The target, thioredoxin, poses a problem of mixed chemistry: the site is rich in acidic side chains, with basic residues and exposed hydrophobic groups among them. A binder must offset the cost of stripping water from those charges while also covering nonpolar surface.

Target sequence: MKFEQPDDIQLDGLAERLDGLEETWGNALEKNLIEMNLDPNLKHSVIFIDNLETRVFCCEECDHWRRVEIRVYNEIADRKMCEDCDENY

Starting antibody Fv: VH: QVQLVQSGAEVRKPGASVTVSCKTSGYTFTEYRMVWVRQAPGQGLEWMGVINPEKGLSYFAQKFKGRVTLTRDTSTSTVFMELSSLRSDDTAIYYCARVAKLEGGYYTPSALDFWGQGTLVTVSS VL: DIVMTQSPLSLPVTPGEAASISCRSSQSLVRKFDGNILDWYLQKPGQSPQLLIYLASYRYTGVPHRFSGSGSGTEFTLKISRVEAEDVGVYYCMQSKRPGTFGQGTKVEIK

Folding the sequences together gives this model.
Amino acid sequence: MKFEQPDDIQLDGLAERLDGLEETWGNALEKNLIEMNLDPNLKHSVIFIDNLETRVFCCEECDHWRRVEIRVYNEIADRKMCEDCDENY
Amino acid sequence: QVQLVQSGAEVRKPGASVTVSCKTSGYTFTEYRMVWVRQAPGQGLEWMGVINPEKGLSYFAQKFKGRVTLTRDTSTSTVFMELSSLRSDDTAIYYCARVAKLEGGYYTPSALDFWGQGTLVTVSS
Amino acid sequence: DIVMTQSPLSLPVTPGEAASISCRSSQSLVRKFDGNILDWYLQKPGQSPQLLIYLASYRYTGVPHRFSGSGSGTEFTLKISRVEAEDVGVYYCMQSKRPGTFGQGTKVEIK
Repeated sequence: MKFEQPDDIQLDGLAERLDGLEETWGNALEKNLIEMNLDPNLKHSVIFIDNLETRVFCCEECDHWRRVEIRVYNEIADRKMCEDCDENY
Repeated sequence: QVQLVQSGAEVRKPGASVTVSCKTSGYTFTEYRMVWVRQAPGQGLEWMGVINPEKGLSYFAQKFKGRVTLTRDTSTSTVFMELSSLRSDDTAIYYCARVAKLEGGYYTPSALDFWGQGTLVTVSS
Repeated sequence: DIVMTQSPLSLPVTPGEAASISCRSSQSLVRKFDGNILDWYLQKPGQSPQLLIYLASYRYTGVPHRFSGSGSGTEFTLKISRVEAEDVGVYYCMQSKRPGTFGQGTKVEIK
């Protein structure tokens, strides 16, 4: 699929809106993309996801949106998560 | 053909320890995590813990922390589950089960695709 | 911890009848790309459990099409369209979003 990609200003703004939310990945993205007048189908774009995930990610253990600086790979769970959730392992 | 073959039944007294082994074949041992599950007589399944056999790292359900140890021997493709300070309510069938690598969209699912035959551990005074 | 609650706990059925088993989680099991990290297992009498359904709705290899899974978020259902004698046993849901938690089990019996 081809989607018009957000520029860096739009990506930074989206990341700021997401950081600190406690919502599932799909719900958070869809709501905030719509509120920014961006295509909600961007949540299926690998290019978009890769660009957004240089800034923020949704922790797969707790559904908290966090800055990527605290993202770790947990070798027991075989997935990425925030440092806070990793500490429970 | 993936196989998980567990050691035989054990009888123990309260306060003792028991070790159950799970020998694997038919796949690359270090590539798959392994979970231990138990089932008391007439009861449901209870998740105990998981081991990453490549790194020897493990994680346990809170109920079992401090009493369960998971280890492995990569040269024999075998996982060992040790349960210490046994109580009569530890009487159960203990299973090892492999965490699958199945296709499911963006994630690798963590379903348990192959199970050992089970090992009965009886704790009686 | 994520608590899994099954209903019913006992389900007597007539062969050829449909069966439906519910599973509810205390937290959403949704992950990225709308994946629901919920599995279904069958334990036939005297046997080890076997995987039936993963990611709420995907049939594991070799599982008959009469088994289907559905649901999202916190509510999940396993359906057997036409129960056969070989389907008797105890059915468990398990979440694997966080290190696993099983439901209590649903015993399916021929009446």

Each chain is numbered sequentially. All structures are computed, and changes in binding reflect how a prediction rates each interface, not a measurement.

## Variant 1

Heavy Y59V, heavy Y107W and light F33Y together are predicted to be damaging. Neither this variant nor the start docks convincingly, so contacts cannot explain the result. The start remains the running best.

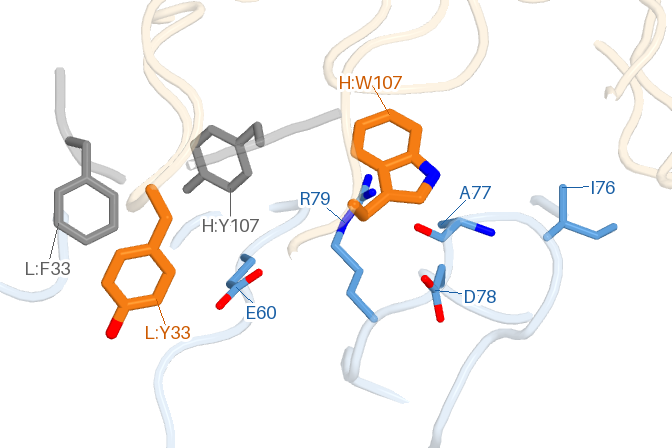
Light F33Y and heavy Y107W near target Glu60 and Ile76 to Arg79, the old binder overlaid on the new pose, with old side chains gray, new ones orange and target residues blue. These views use one predicted model apiece and draw its polar contacts as dashes; a bond that most other predictions lack is treated as absent in the text.

## Variant 2

With light G35K, the modelled interface improves greatly. The complex now has a well-defined pose, yet Lys35 makes no consistent contact with the target. The effect may be indirect: replacing glycine could restrain CDR-L1, and added positive charge could suit an acidic partner. This becomes the running best.

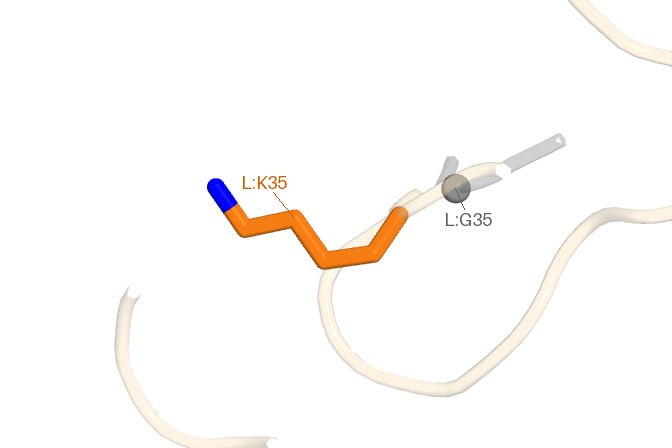
Light G35K, with no target residue near enough to draw.

## Variant 3

Heavy N52T, L57P and Y107H have a strongly negative predicted effect. In the running best, Asn52 hydrogen-bonds to the backbone of target Glu75, Leu57 lies against Glu75 and Ile76, and Tyr107 grazes Glu60. The variant cannot be placed reliably. Shorter side chains may fail to reach, though no single edit can be blamed.

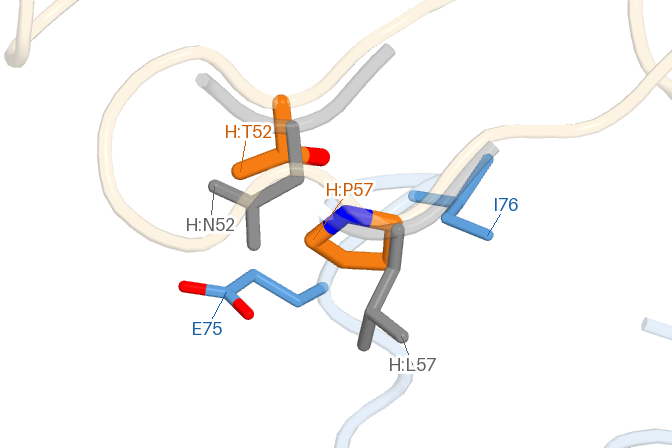
Heavy L57P and N52T beside target Glu75 and Ile76.

## Variant 4

Combining heavy R33N, heavy K55L and light R31K is predicted to be highly deleterious. Heavy Arg33 forms a salt bridge with target Asp78 and hydrogen-bonds to Tyr73 and the backbone of Glu75 and Ile76. Heavy Lys55 rests on Glu75, and light Arg31 on Glu60 and Arg79. The pose becomes uncertain, plausibly because the heavy edits remove positive charge beside acidic residues.

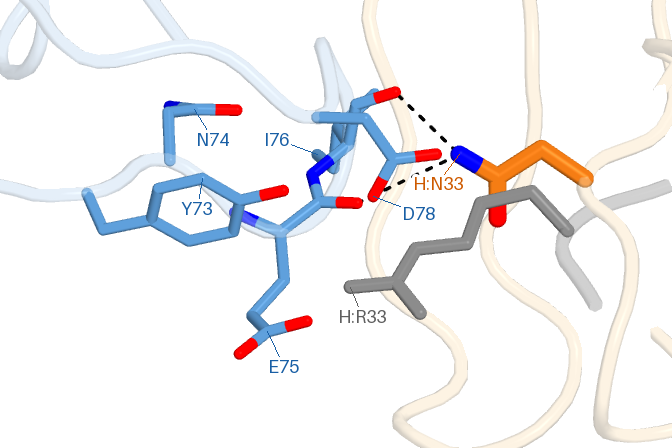
Heavy R33N among target Tyr73, Glu75, Ile76 and Asp78.

## Variant 5

Heavy S58N is predicted to be neutral. Serine and asparagine both only brush target Ile76, suggesting a peripheral position with room for either. The running best keeps serine.

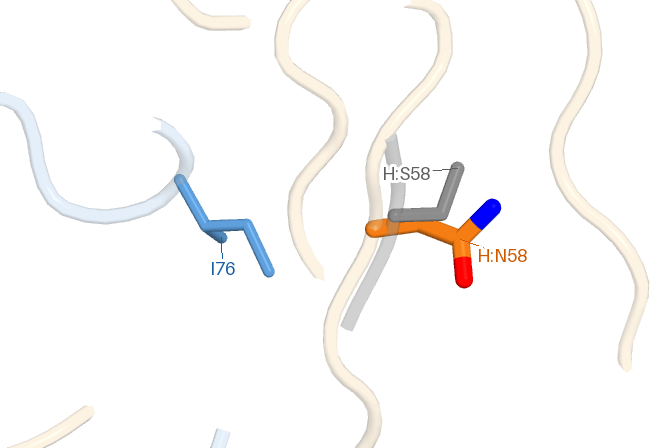
Heavy S58N next to target Ile76.

## Variant 6

The modelled interface deteriorates sharply with heavy R33I, light R31Q and light R98N. Besides the arginines already described, this removes light Arg98, which hydrogen-bonds to the backbone of target Glu61. No dependable pose remains. Losing so much positive charge against an acidic surface is a likely cause.

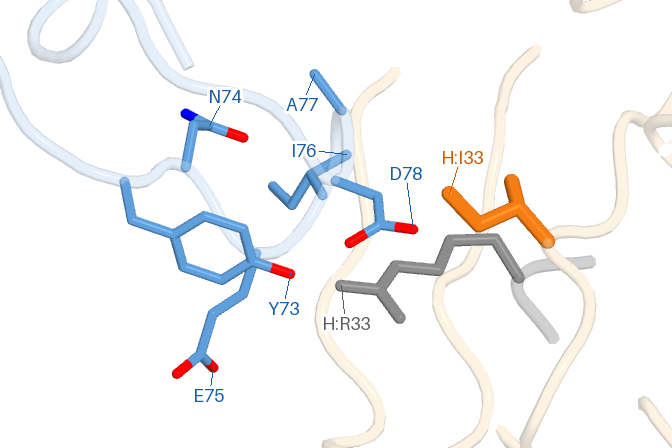
Heavy R33I facing target Tyr73 to Asp78.

## Variant 7

Heavy Y106R, light D34G and light P99W are predicted to be very damaging. Heavy position 106 still touches target Val46. Light Asp34 lies against Trp25 and pairs with Lys43, whereas glycine loses the salt bridge and hardly reaches Trp25. Light Trp99 extends proline's contact with Tyr89 to Ile76, Ala77 and Arg79.

Elsewhere, light Arg98 gains a salt bridge to Asp63, while heavy Asn52 loses its hydrogen bond to Glu75. The added contacts apparently do not make up for the losses.

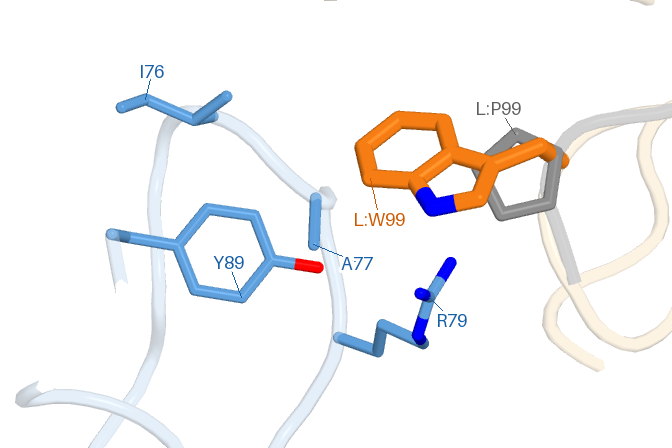
Light P99W near target Ile76, Ala77, Arg79 and Tyr89, the old binder overlaid on the new pose.

## Variant 8

Light K32F alone has a large negative predicted effect. Lys32 lies along target Trp25, forms a salt bridge with Glu53 and hydrogen-bonds through its backbone to Glu60. With phenylalanine, the docking is unresolved. Lysine probably fits because it offers both a hydrocarbon stem for the indole and a charged tip for the carboxylate.

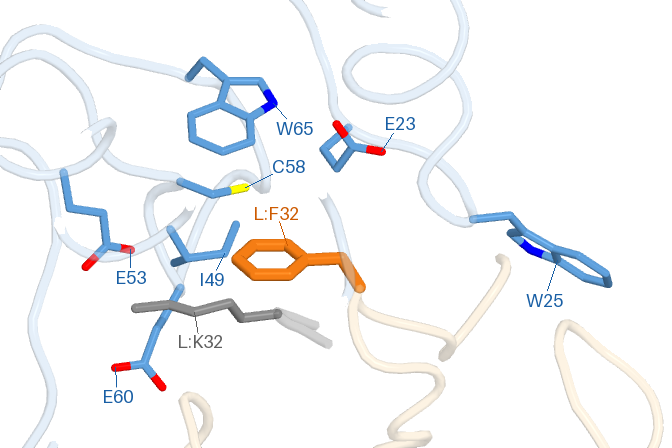
Light K32F near target Trp25, Glu53 and Glu60.

## Variant 9

Light P99N is predicted to be tolerated, with no clear gain. Proline's packing against target Tyr89 gives way to hydrogen bonds with Arg79 and Tyr89. Heavy Lys55 gains a salt bridge to Glu75, but heavy Tyr59 leaves Ile76. These exchanges seem to cancel, and proline stays.

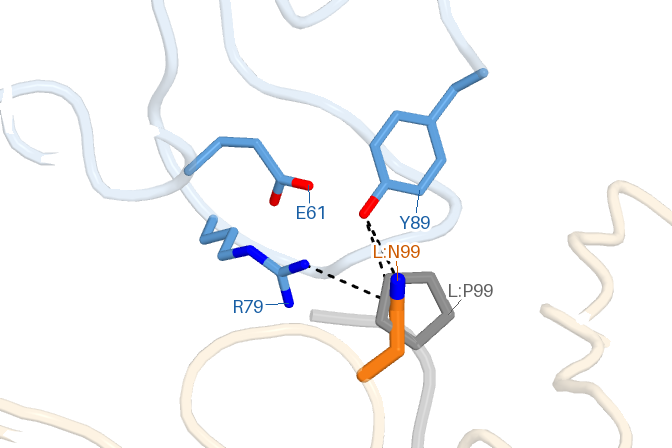
Light P99N beside target Glu61, Arg79 and Tyr89.

## Variant 10

For heavy N52P, L57T and S58G, the predicted effect is severely negative, and the pose is no longer trustworthy. Proline cannot donate Asn52's hydrogen bond to target Glu75, and threonine offers Ile76 less nonpolar surface than leucine. Proline and glycine may also reshape CDR-H2.

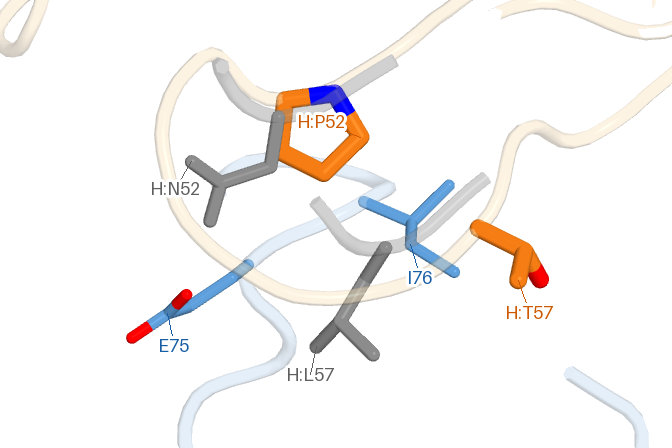
Heavy N52P and L57T by target Glu75 and Ile76.

## Variant 11

Heavy K55D is predicted to be strongly deleterious. Lysine sits against target Glu75, while the aspartate variant finds no reliable pose. Replacing a long cation with a short anion probably turns attraction into repulsion.

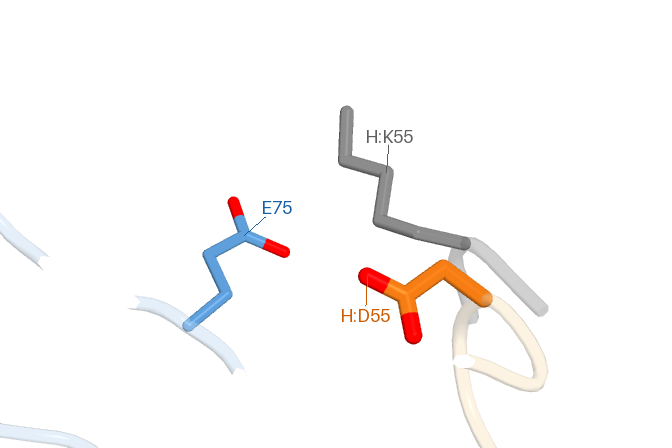
Heavy K55D next to target Glu75.

## Variant 12

With light F33N, the modelled interface deteriorates markedly. Phe33 covers a largely hydrophobic patch formed by target Trp25, His44, Val46 and Ile49. Small, polar asparagine is unlikely to fill that space, which may be why the placement becomes uncertain.

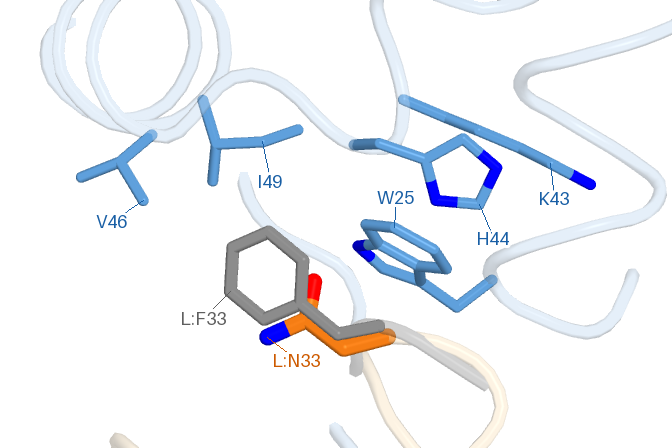
Light F33N at target Trp25, His44, Val46 and Ile49, the variant overlaid on the earlier pose.

## Variant 13

Heavy R33H on its own is predicted to be highly damaging. Histidine still touches target Asp78 but loses the salt bridge and the hydrogen bonds to Tyr73, Glu75 and Ile76. New backbone contacts, from light Lys97 to Glu61 and light Arg98 to Ile76, do not compensate. Arginine's reach, charge and hydrogen-bond donors appear essential together, consistent with the asparagine and isoleucine variants.

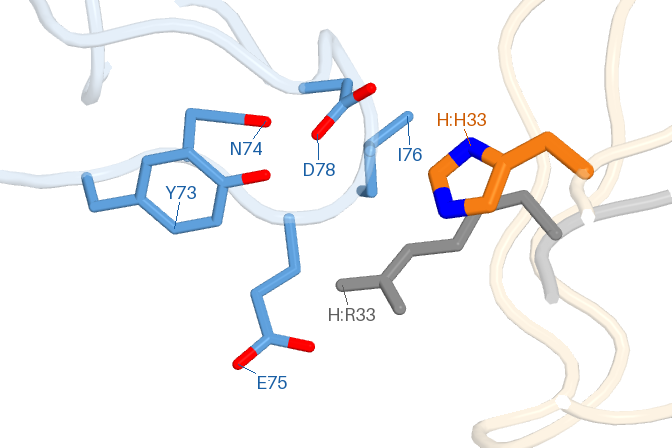
Heavy R33H among target Tyr73, Glu75, Ile76 and Asp78.

## Variant 14

Heavy Y59F, light R31H and light K97Y give a large negative predicted effect. Heavy Tyr59 contacts target Ile76 and Tyr89, while light Lys97 pairs with Asp63 and hydrogen-bonds through its backbone to Arg79. The variant lacks a credible pose. Lost positive charge at light 31 and 97 may matter, but the edits are not separated.

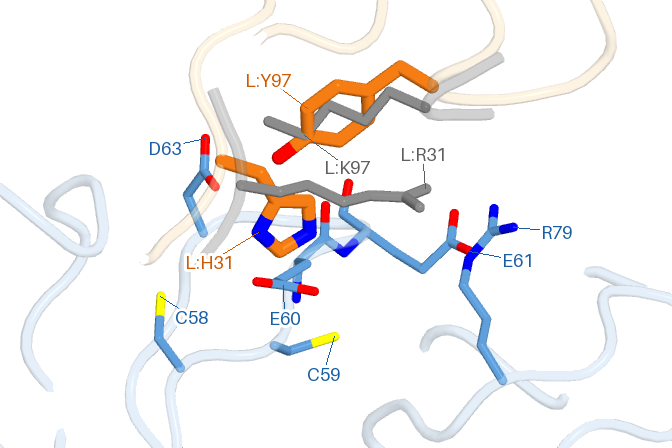
Light K97Y and R31H near target Glu60, Glu61, Asp63 and Arg79, the variant overlaid on the earlier pose.

## Variant 15

Light R98H is predicted to be beneficial. Arginine's hydrogen bond to the backbone of target Glu61 is replaced by histidine's packing against Ala77 and Tyr89 and a hydrogen bond to Tyr89. Light Lys97 gives up its Asp63 salt bridge and takes over the Glu61 backbone. A compact polar ring seems to suit this less charged spot, and the variant becomes the running best.

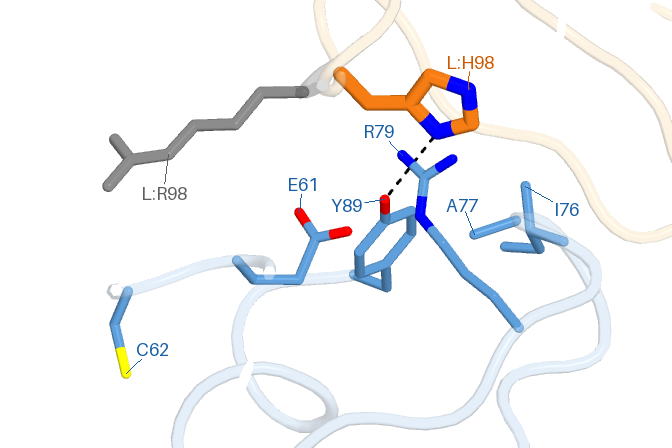
Light R98H near target Glu61, Ala77 and Tyr89.

## Variant 16

Heavy K101R, heavy S110R and light R31K are together predicted to be advantageous. Heavy Lys101 has no lasting contact, whereas arginine forms a salt bridge with target Asp78. Heavy Arg110 trades serine's hydrogen bond to Arg79 for salt bridges with Glu60 and Glu61, lying against Arg79 despite their like charges. The backbone of heavy Thr108 now hydrogen-bonds to Arg79.

Light Lys31 preserves the contacts that arginine makes in the running best, with Glu60 and Asp63. The new salt bridges are the likeliest source of the gain, although no edit is isolated. All three edits are kept.

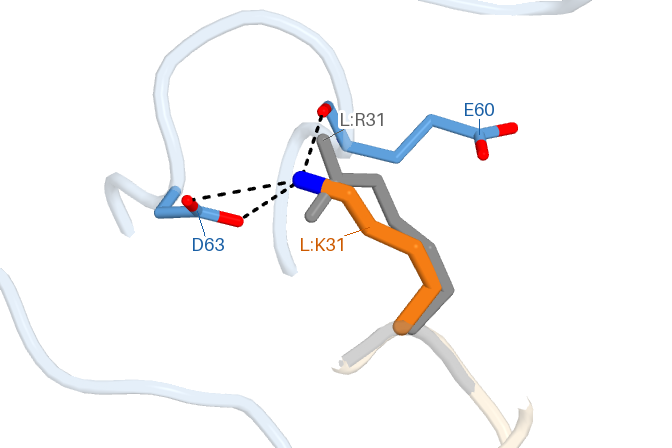
Light R31K beside target Glu60 and Asp63.

## What this target wants

The best design overall carries light R31K, G35K and R98H with heavy K101R and S110R. Its modelled interface is confidently placed and far better than the start's.

Final sequence: VH: QVQLVQSGAEVRKPGASVTVSCKTSGYTFTEYRMVWVRQAPGQGLEWMGVINPEKGLSYFAQKFKGRVTLTRDTSTSTVFMELSSLRSDDTAIYYCARVARLEGGYYTPRALDFWGQGTLVTVSS VL: DIVMTQSPLSLPVTPGEAASISCRSSQSLVKKFDKNILDWYLQKPGQSPQLLIYLASYRYTGVPHRFSGSGSGTEFTLKISRVEAEDVGVYYCMQSKHPGTFGQGTKVEIK

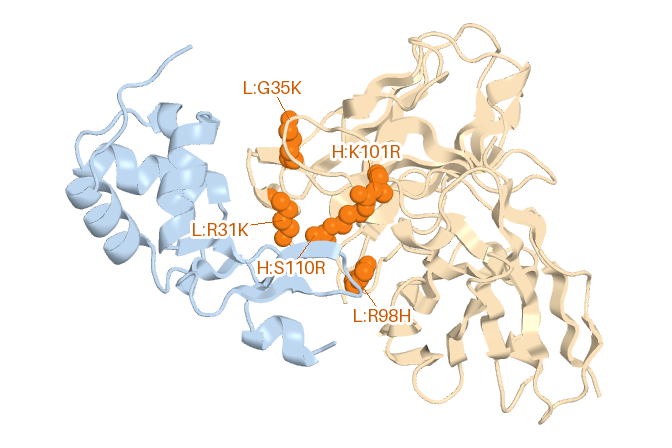
The final complex, target pale blue and binder pale orange, with side chains that differ from the start as orange spheres.

The predictions favor long, positive side chains facing the target's acidic residues: arginine at heavy 33 and 101 for Asp78, and at heavy 110 for Glu60 and Glu61. Lysine suits heavy 55 beside Glu75, light 32 beside Glu53 and light 31 beside Asp63. Light Lys35 helps without steady contact.

Elsewhere, they favor an aromatic ring at light 33 over Trp25, Val46 and Ile49, and histidine at light 98 against Tyr89. The best design also retains light Asp34 for Lys43, heavy Asn52 for the Glu75 backbone, and heavy Leu57 and Tyr59 around Ile76, though none is tested alone. Heavy 58 and light 99 accept asparagine.

The predictions argue against shortening heavy Arg33, placing an acid at heavy 55, swapping light Lys32 for an uncharged ring, or putting a small polar residue on the hydrophobic patch.